Substitutions in a nanobody against an archaeal ArsR family regulator

The target is an ArsR family transcriptional regulator from Archaea, possibly a single domain of it. All structures here are computed, and every statement about binding comes from a prediction of the interface rather than a measurement.

Target sequence: MDKEREVASIFKALSDENRVKIVEFLREGERCVCEIVPFIGTSQSNVSQHLRVLREAGVIDYRRDGKKIMYFVVFKDVFDILDTVYATTTQMMNASE

Starting nanobody: QVQLQESGGGLVQAGGSLRLSCAVSGSIFDLTYGDWYRQAPGKQRELVASLGRSRPNKYADSVKGRFTITRDNAKNTVYLQMNSLKPEDTAVYYCHAIVRRSRPFFRGEAYWGQGTQVTVSS

A model of the two together, with the target as the first chain:
């Protein structure tokens, strides 16, 4: 298994605004698909495609809970990556005020 | 081949303490992350505490200051120390472990425990 390919797949999965929003929605714990779809506000098929991309990259996974499918983050260091970017973006916005 | 052994639950009076353990065994490279969730009857499973790797541990607001998550890397075990327990803490507690089975893999695999009942009487 090529380490660089694995790393690239993570960043490719995060290079979409809606996928970042999904990951952020999962920061505080698991969510069902029934919560994720309305939160994102696009079609169910579009959200399902985003979830597939994130799962195939190893960022999220799911479990069944009765009739619900519950998603959660498995690559938890993703939040450190996002928080680093947010911290830089916030400083740039504050400096431009 | 990967197995989770949860222990430490039970019945305790309000104000008491319990320590939950989640030991991961089998053919693993490492235990990458560990979390504790809980589920009260009729409610969704909620995240209670999460181990950080490079960042501080995280806790649900309802347990901050009372619960402490820790790990023992030598034993591949995650603990949840629960102090000042309240009847509202009554729930089934689930260990959520993310392990790497192979050292070349960047991604982990998620394993859930079977759950351990914690009951806090007034």
């Amino acid at each position: 298994m090529d380490k660089e390919r694995e790393v690239a797949s993570i960043f490719k999965a995060l290079s979409d605004e809606n996928r970042v929003k999904i990951v952020e929605f999962l920061r505080e714990g698991e969510r069902c698909v029934c919560e994720i779809v309305p939160f994102i506000g696009t079609s169910q098929s579009n959200v399902s495609q985003h979830l597939r991309v994130l799962r195939e990259a190893g960022v999220i996974d799911y479990r069944r809970d009765g009739k619900k499918i519950m998603y959660f983050v498995v690559f938890k260091d993703v939040f450190d990556i996002l928080d680093t970017v947010y911290a830089t973006t916030t400083q740039m916005m504050n400096a431009s005020e | 081949q990967v197995q989770l052994q949860e222990s430490g639950g039970g019945l305790v009076q309000a104000g008491g303490s319990l320590r939950l353990s989640c030991a991961v065994s089998g053919s693993i490279f490492d235990l990458t992350y560990g979390d504790w969730y809980r589920q009260a009857p009729g409610k969704q499973r909620e995240l209670v505490a999460s181990l950080g790797r490079s960042r501080p541990n995280k806790y649900a607001d309802s347990v901050k200051g009372r619960f402490t998550i820790t790990r023992d890397n030598a034993k591949n075990t995650v603990y949840l120390q629960m102090n000042s327990l309240k009847p509202e803490d009554t729930a089934v507690y689930y260990c959520h472990a993310i392990v790497r089975r192979s050292r070349p893999f960047f991604r982990g695999e998620a394993y859930w425990g079977q759950g351990t009942q914690v009951t806090v009487s007034s």

Residues are numbered sequentially along each chain, not by an antibody scheme. In the starting design, CDR1 and CDR2 face target residues 75 to 80, forming salt bridges from binder Asp35 to Lys76, Arg53 to Asp77 and Arg55 to Asp80. CDR3 covers the target's Phe72, Val74 and Phe75 and reaches its N-terminal helix. The framework rests against target Gly29, Glu30 and Arg63.

The predicted effect of T32Y + P104A + G108P is favorable, and this mutant becomes the current lead. Threonine had no steady contact, whereas Tyr32 in CDR1 packs against target Phe75 and Asp77 and hydrogen-bonds to the aspartate, partly taking over from binder Tyr33. In CDR3, Pro108 gains contact with target Val74, while position 104 stays unengaged. The added packing may explain the gain.

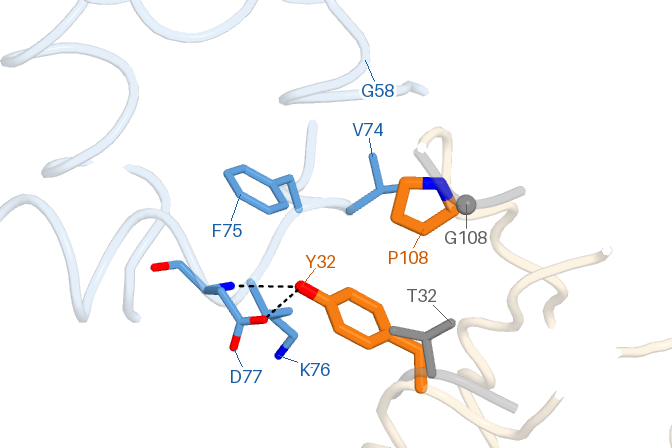
T32Y and G108P near target Val74, Phe75 and Asp77, with old side chains gray, new ones orange and target residues blue. These views use one predicted model apiece and draw its polar contacts as dashes; the discussion ignores those that don't recur across predictions.

If S50G + H96V + F106I is made, the binder is expected to bind far better, and the mutant takes the lead. Gly50 gives up a hydrogen bond to target Lys76, and Val96 loses the histidine's contact with Phe72. Ile106 lies against target Glu6 and Ile10, no longer reaching Phe75. These mostly lost contacts do not explain the improvement.

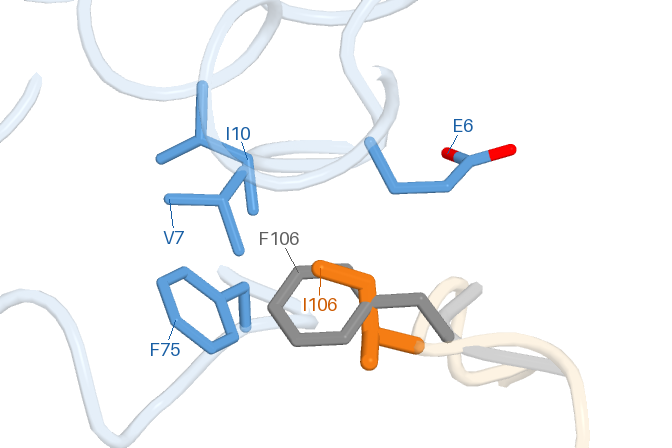
F106I beside target Glu6, Ile10 and Phe75.

The binder with Y33L + D35K + F105H should, by prediction, bind far less avidly than the current lead, which stays. No reliable pose emerges. Tyr33 had packed against target Lys76 and Asp77, while Phe105 only grazed Glu6. Lysine at 35 replaces the salt bridge to target Lys76 with a potential repulsion, a plausible cause.

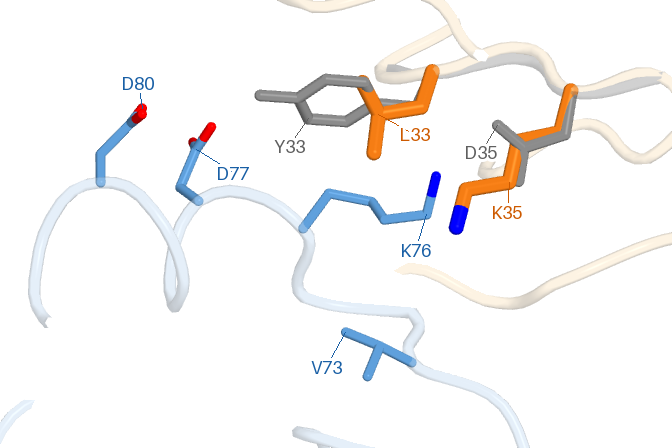
Y33L and D35K laid onto the earlier pose, near target Lys76 and Asp77.

The computed effect of Y32N + Y33A + I98V is strongly detrimental, so it is dropped. Asn32 makes no steady contact, Ala33 keeps only target Lys76, and Val98 keeps Val74 but loses Lys76. Shrinking all three probably leaves this patch poorly covered, with both tyrosines' hydrogen bonds to Asp77 gone.

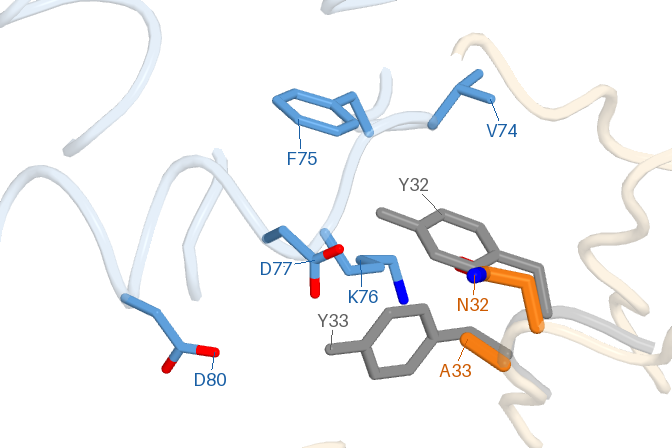
Y32N and Y33A near target Phe75, Lys76 and Asp77.

With R55H + A104F + R107W, the binder is predicted to bind far worse, and the lead is unchanged. His55 holds target Asp80 by a hydrogen bond in place of a salt bridge. Trp107 loses the arginine's hydrogen bond to the backbone of target Glu56, and Phe104 finds no partner. Either lost arginine could account for the decline.

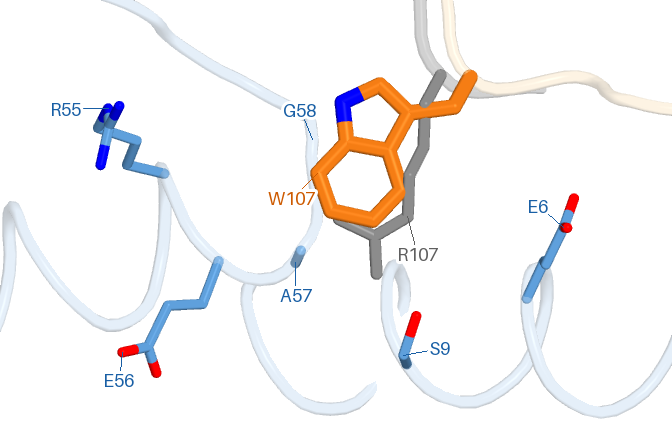
R107W near target Glu6, Glu56 and Ala57.

The binder with R53N + R103P is expected to bind more avidly and becomes the current lead. Asn53 in CDR2 abandons a salt bridge to target Asp77, and neither residue at 103 makes steady contact. Binder Arg107 picks up target Gly58. Proline might stiffen CDR3, but the contacts offer no clear explanation.

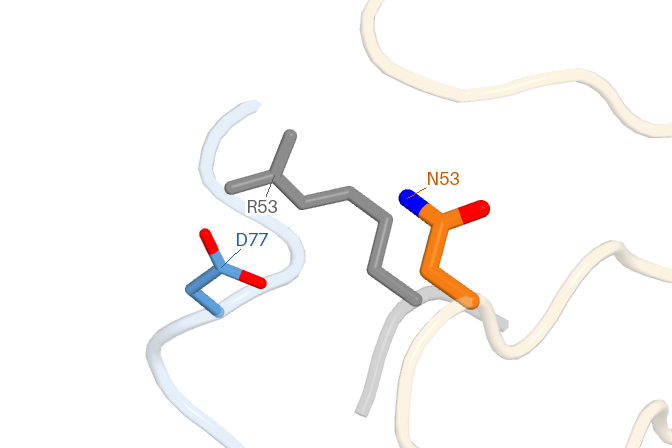
R53N beside target Asp77.

The modelled effect of D35W + R55N + R107W is severely detrimental, and it is discarded. The complex cannot be placed with confidence. The substitutions remove the charged partners of target Lys76 and Asp80 along with the arginine bonded to the Glu56 backbone, so blame cannot be divided.

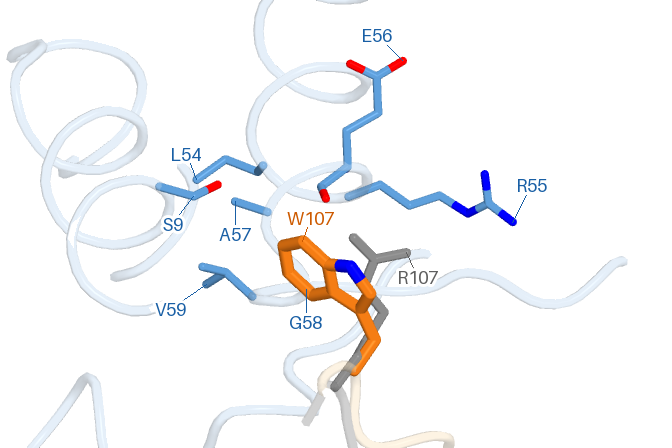
R107W laid onto the earlier pose, near target Glu56, Ala57 and Gly58.

If Y32N + I98Y is made, predicted binding is about the same, and the current lead is retained. Asn32 only brushes target Asp77, losing the tyrosine's packing and hydrogen bonds. Tyr98 keeps the isoleucine's contacts with target Val74 and Lys76 and adds Phe72. The larger ring in CDR3 may offset the loss in CDR1.

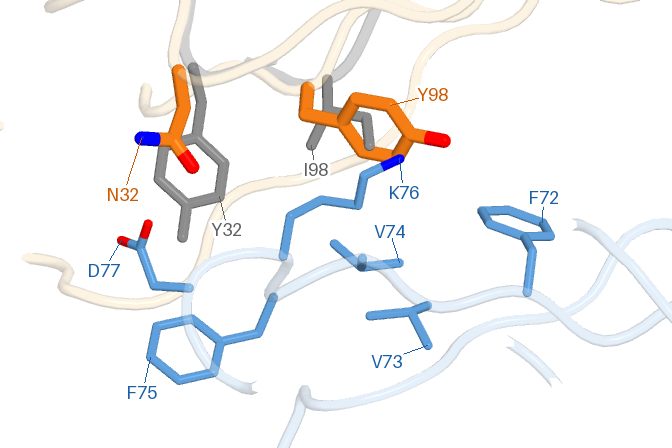
I98Y and Y32N near target Phe72, Val74, Lys76 and Asp77.

The binder with Y33N + D35N + S54P is computed to bind far less avidly and is set aside. It has no dependable pose. Asn35 preserves the aspartate's shape but lacks its charge toward target Lys76, which may matter. However, the Tyr33 ring also goes, as does Ser54, which lightly touched target Asp80.

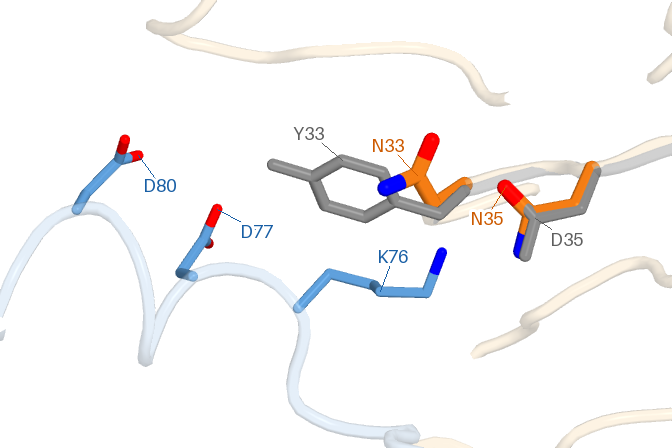
Y33N and D35N laid onto the earlier pose, near target Lys76 and Asp77.

The predicted effect of Y32K + R107K is detrimental, leaving the lead in place. Lys32 forms a salt bridge with target Asp77 but loses Phe75. Lys107 trades target Glu56 and Gly58 for Glu6, Ser9 and Ala57. These new contacts apparently fall short of what the aromatic ring and the arginine supplied together.

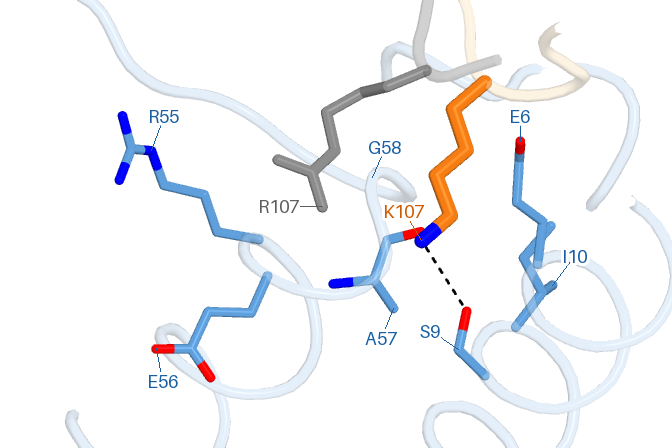
R107K among target Glu6, Ser9, Glu56 and Ala57.

Making D30E + E109Y is expected to improve binding, and this mutant becomes the current lead. Neither position has steady contact before or after. Elsewhere, binder Pro103 and Ile106 engage target Lys3, and the Arg107 backbone bonds to Glu6. The benefit may be indirect, through the seating of CDR3 on the N-terminal helix.

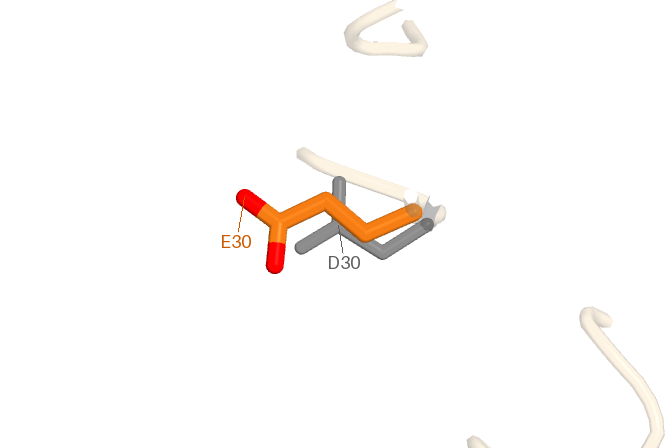
D30E, with no target residue close enough to be drawn.

The binder with D35R + F105M is predicted to bind far less avidly and is not kept. No trustworthy pose is found. Phe105 had rested on target Met1 and Glu6, but the likelier culprit is Arg35, which would confront target Lys76 with a like charge.

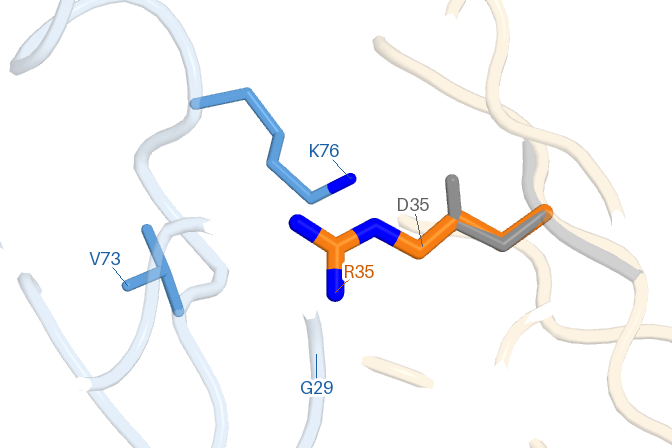
D35R laid onto the earlier pose, near target Lys76.

The computed effect of Y33D + S54W + F105L is unfavorable, so the lead stands. Asp33 gains a salt bridge to target Lys76 but loses Asp77, and Trp54 forfeits the serine's hydrogen bond to Asp80. Leu105 preserves contact with target Met1 and Glu6, which points toward the other two substitutions.

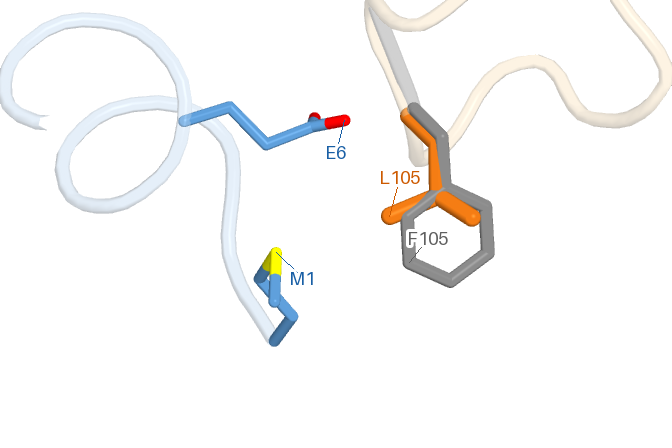
F105L beside target Met1 and Glu6.

With Y32M + S54Y + P103E, modelled binding is worse, and the mutant is dropped. Met32 keeps none of the tyrosine's contacts, and Tyr54 exchanges the hydrogen bond to target Asp80 for packing on Asp77. Glu103 retains the backbone bond to target Lys3. Binder Tyr33 and Asn53 add bonds to Asp77, seemingly without making up the loss.

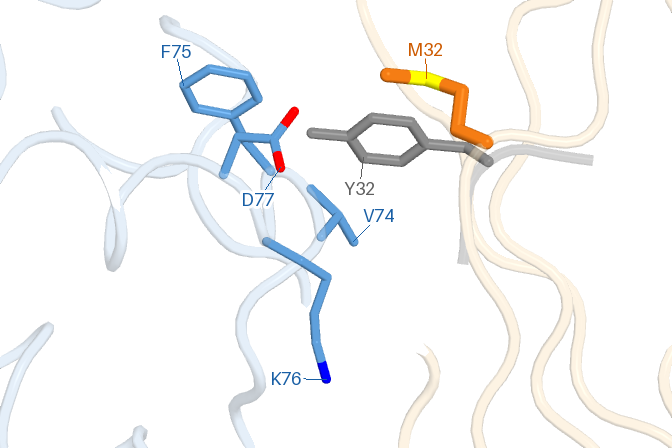
Y32M near target Phe75 and Asp77.

The binder with P103H + P108M is expected to bind less avidly than the current lead, which remains. His103 loses the backbone bond to target Lys3, and Met108 only skims Val74 and Phe75, where proline packed. Binder Tyr32 also sheds contacts, suggesting that the prolines help organize the surrounding interface.

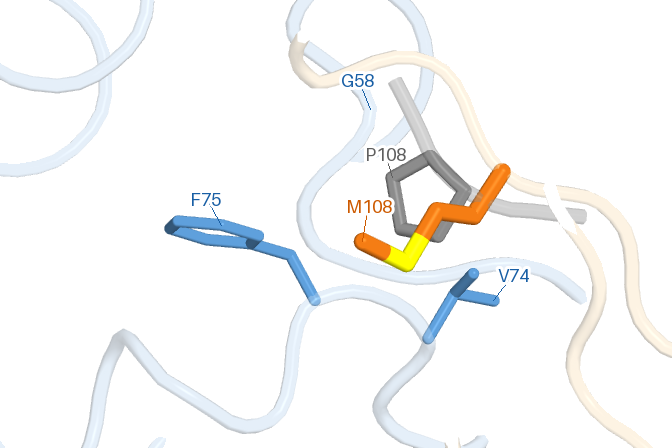
P108M near target Val74 and Phe75.

The predicted effect of Y32W + Y33F + I98S is strongly detrimental, and it is not carried forward. Trp32 keeps only target Phe75, and Phe33 packs as before but cannot hydrogen-bond to Asp77. Ser98 swaps hydrophobic packing for a bond to the target's Val74 backbone. Aromatic rings alone seem insufficient, though the smaller residue at 98 may share the blame.

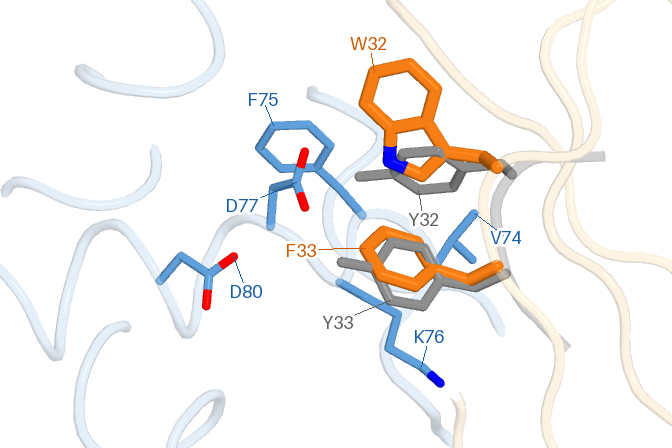
Y32W and Y33F near target Phe75, Lys76 and Asp77.

If I106N + R107N is made, computed binding is worse, so the lead holds. Asn106 loses target Lys3 but stays on Glu6, reaches Ile10 and bonds to Ser9. Asn107 loses all the arginine's contacts, including bonds to the target backbone at Arg55 and Glu56, probably because it is too short.

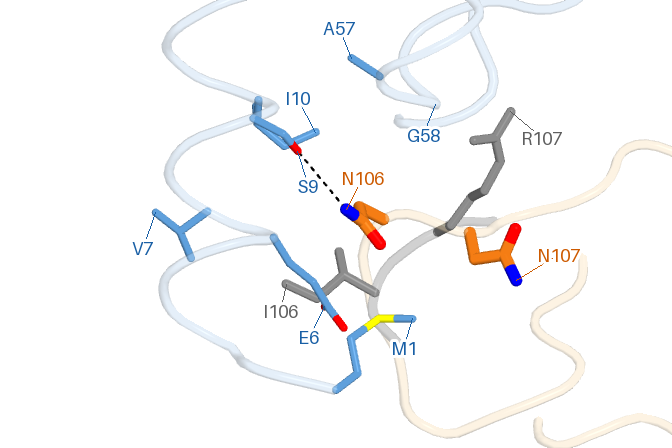
I106N and R107N near target Glu6, Ser9, Ile10 and Gly58.

The binder with D35N + R55F is predicted to bind far less avidly and is discarded. Its pose is uncertain. Phe55 would relieve a like-charge approach to target Arg27, but the pair eliminates the salt bridges to both Lys76 and Asp80, probably a much greater cost.

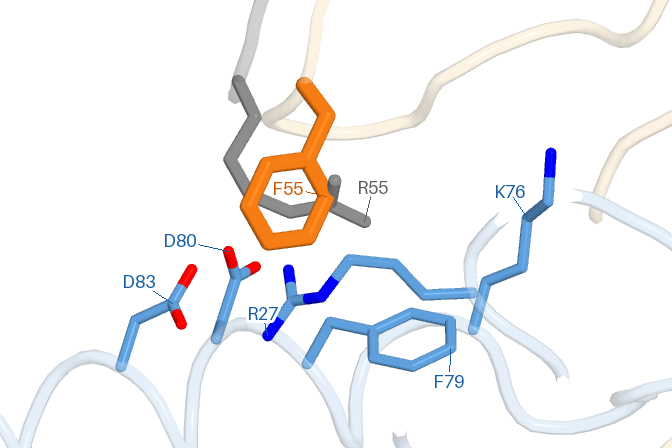
R55F near target Arg27, Lys76 and Asp80.

The modelled effect of D35W + A104I + R107F is severely detrimental, and the lead is unchanged. No convincing pose forms. Ala104 was only marginally in contact, so the likelier losses are the salt bridge to target Lys76 and the arginine's side-chain hydrogen bonds, which phenylalanine cannot make.

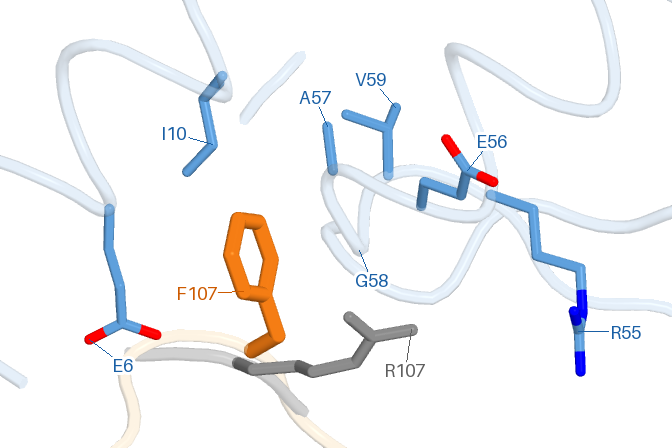
R107F laid onto the earlier pose, near target Arg55, Glu56 and Gly58.

The best design carries D30E + T32Y + S50G + R53N + H96V + R103P + P104A + F106I + G108P + E109Y. It has a confidently modelled interface and is predicted to bind far better than the start.

Final sequence: QVQLQESGGGLVQAGGSLRLSCAVSGSIFELYYGDWYRQAPGKQRELVAGLGNSRPNKYADSVKGRFTITRDNAKNTVYLQMNSLKPEDTAVYYCVAIVRRSPAFIRPYAYWGQGTQVTVSS

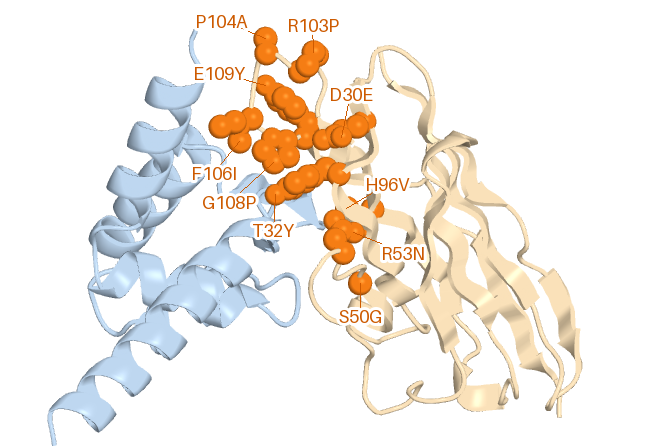
The final complex, target pale blue and binder pale orange, with side chains that differ from the start as orange spheres.

Substitutions always came in groups, so individual roles remain inferences. The predictions most consistently favor aspartate at binder position 35, opposite target Lys76: every mutant replacing it loses a reliable pose. They also favor Tyr33, which combines packing with a hydrogen bond to target Asp77, Arg55 against target Asp80, and Arg107 reaching the target backbone around Glu56. Small, polar Ser54 suits the contact with Asp80.

The target's Phe72, Val74 and Phe75 appear to want nonpolar cover, supplied largely by binder Tyr32, Ile98 and Pro108, although losing Tyr32 is tolerated alongside Tyr98. Binder Pro103, Phe105 and Ile106 seat CDR3 on the target's N-terminal end. The predictions argue against neutral or positive residues at 35, shrinking position 98, removing the CDR1 hydroxyls together, and replacing either arginine at 55 or 107.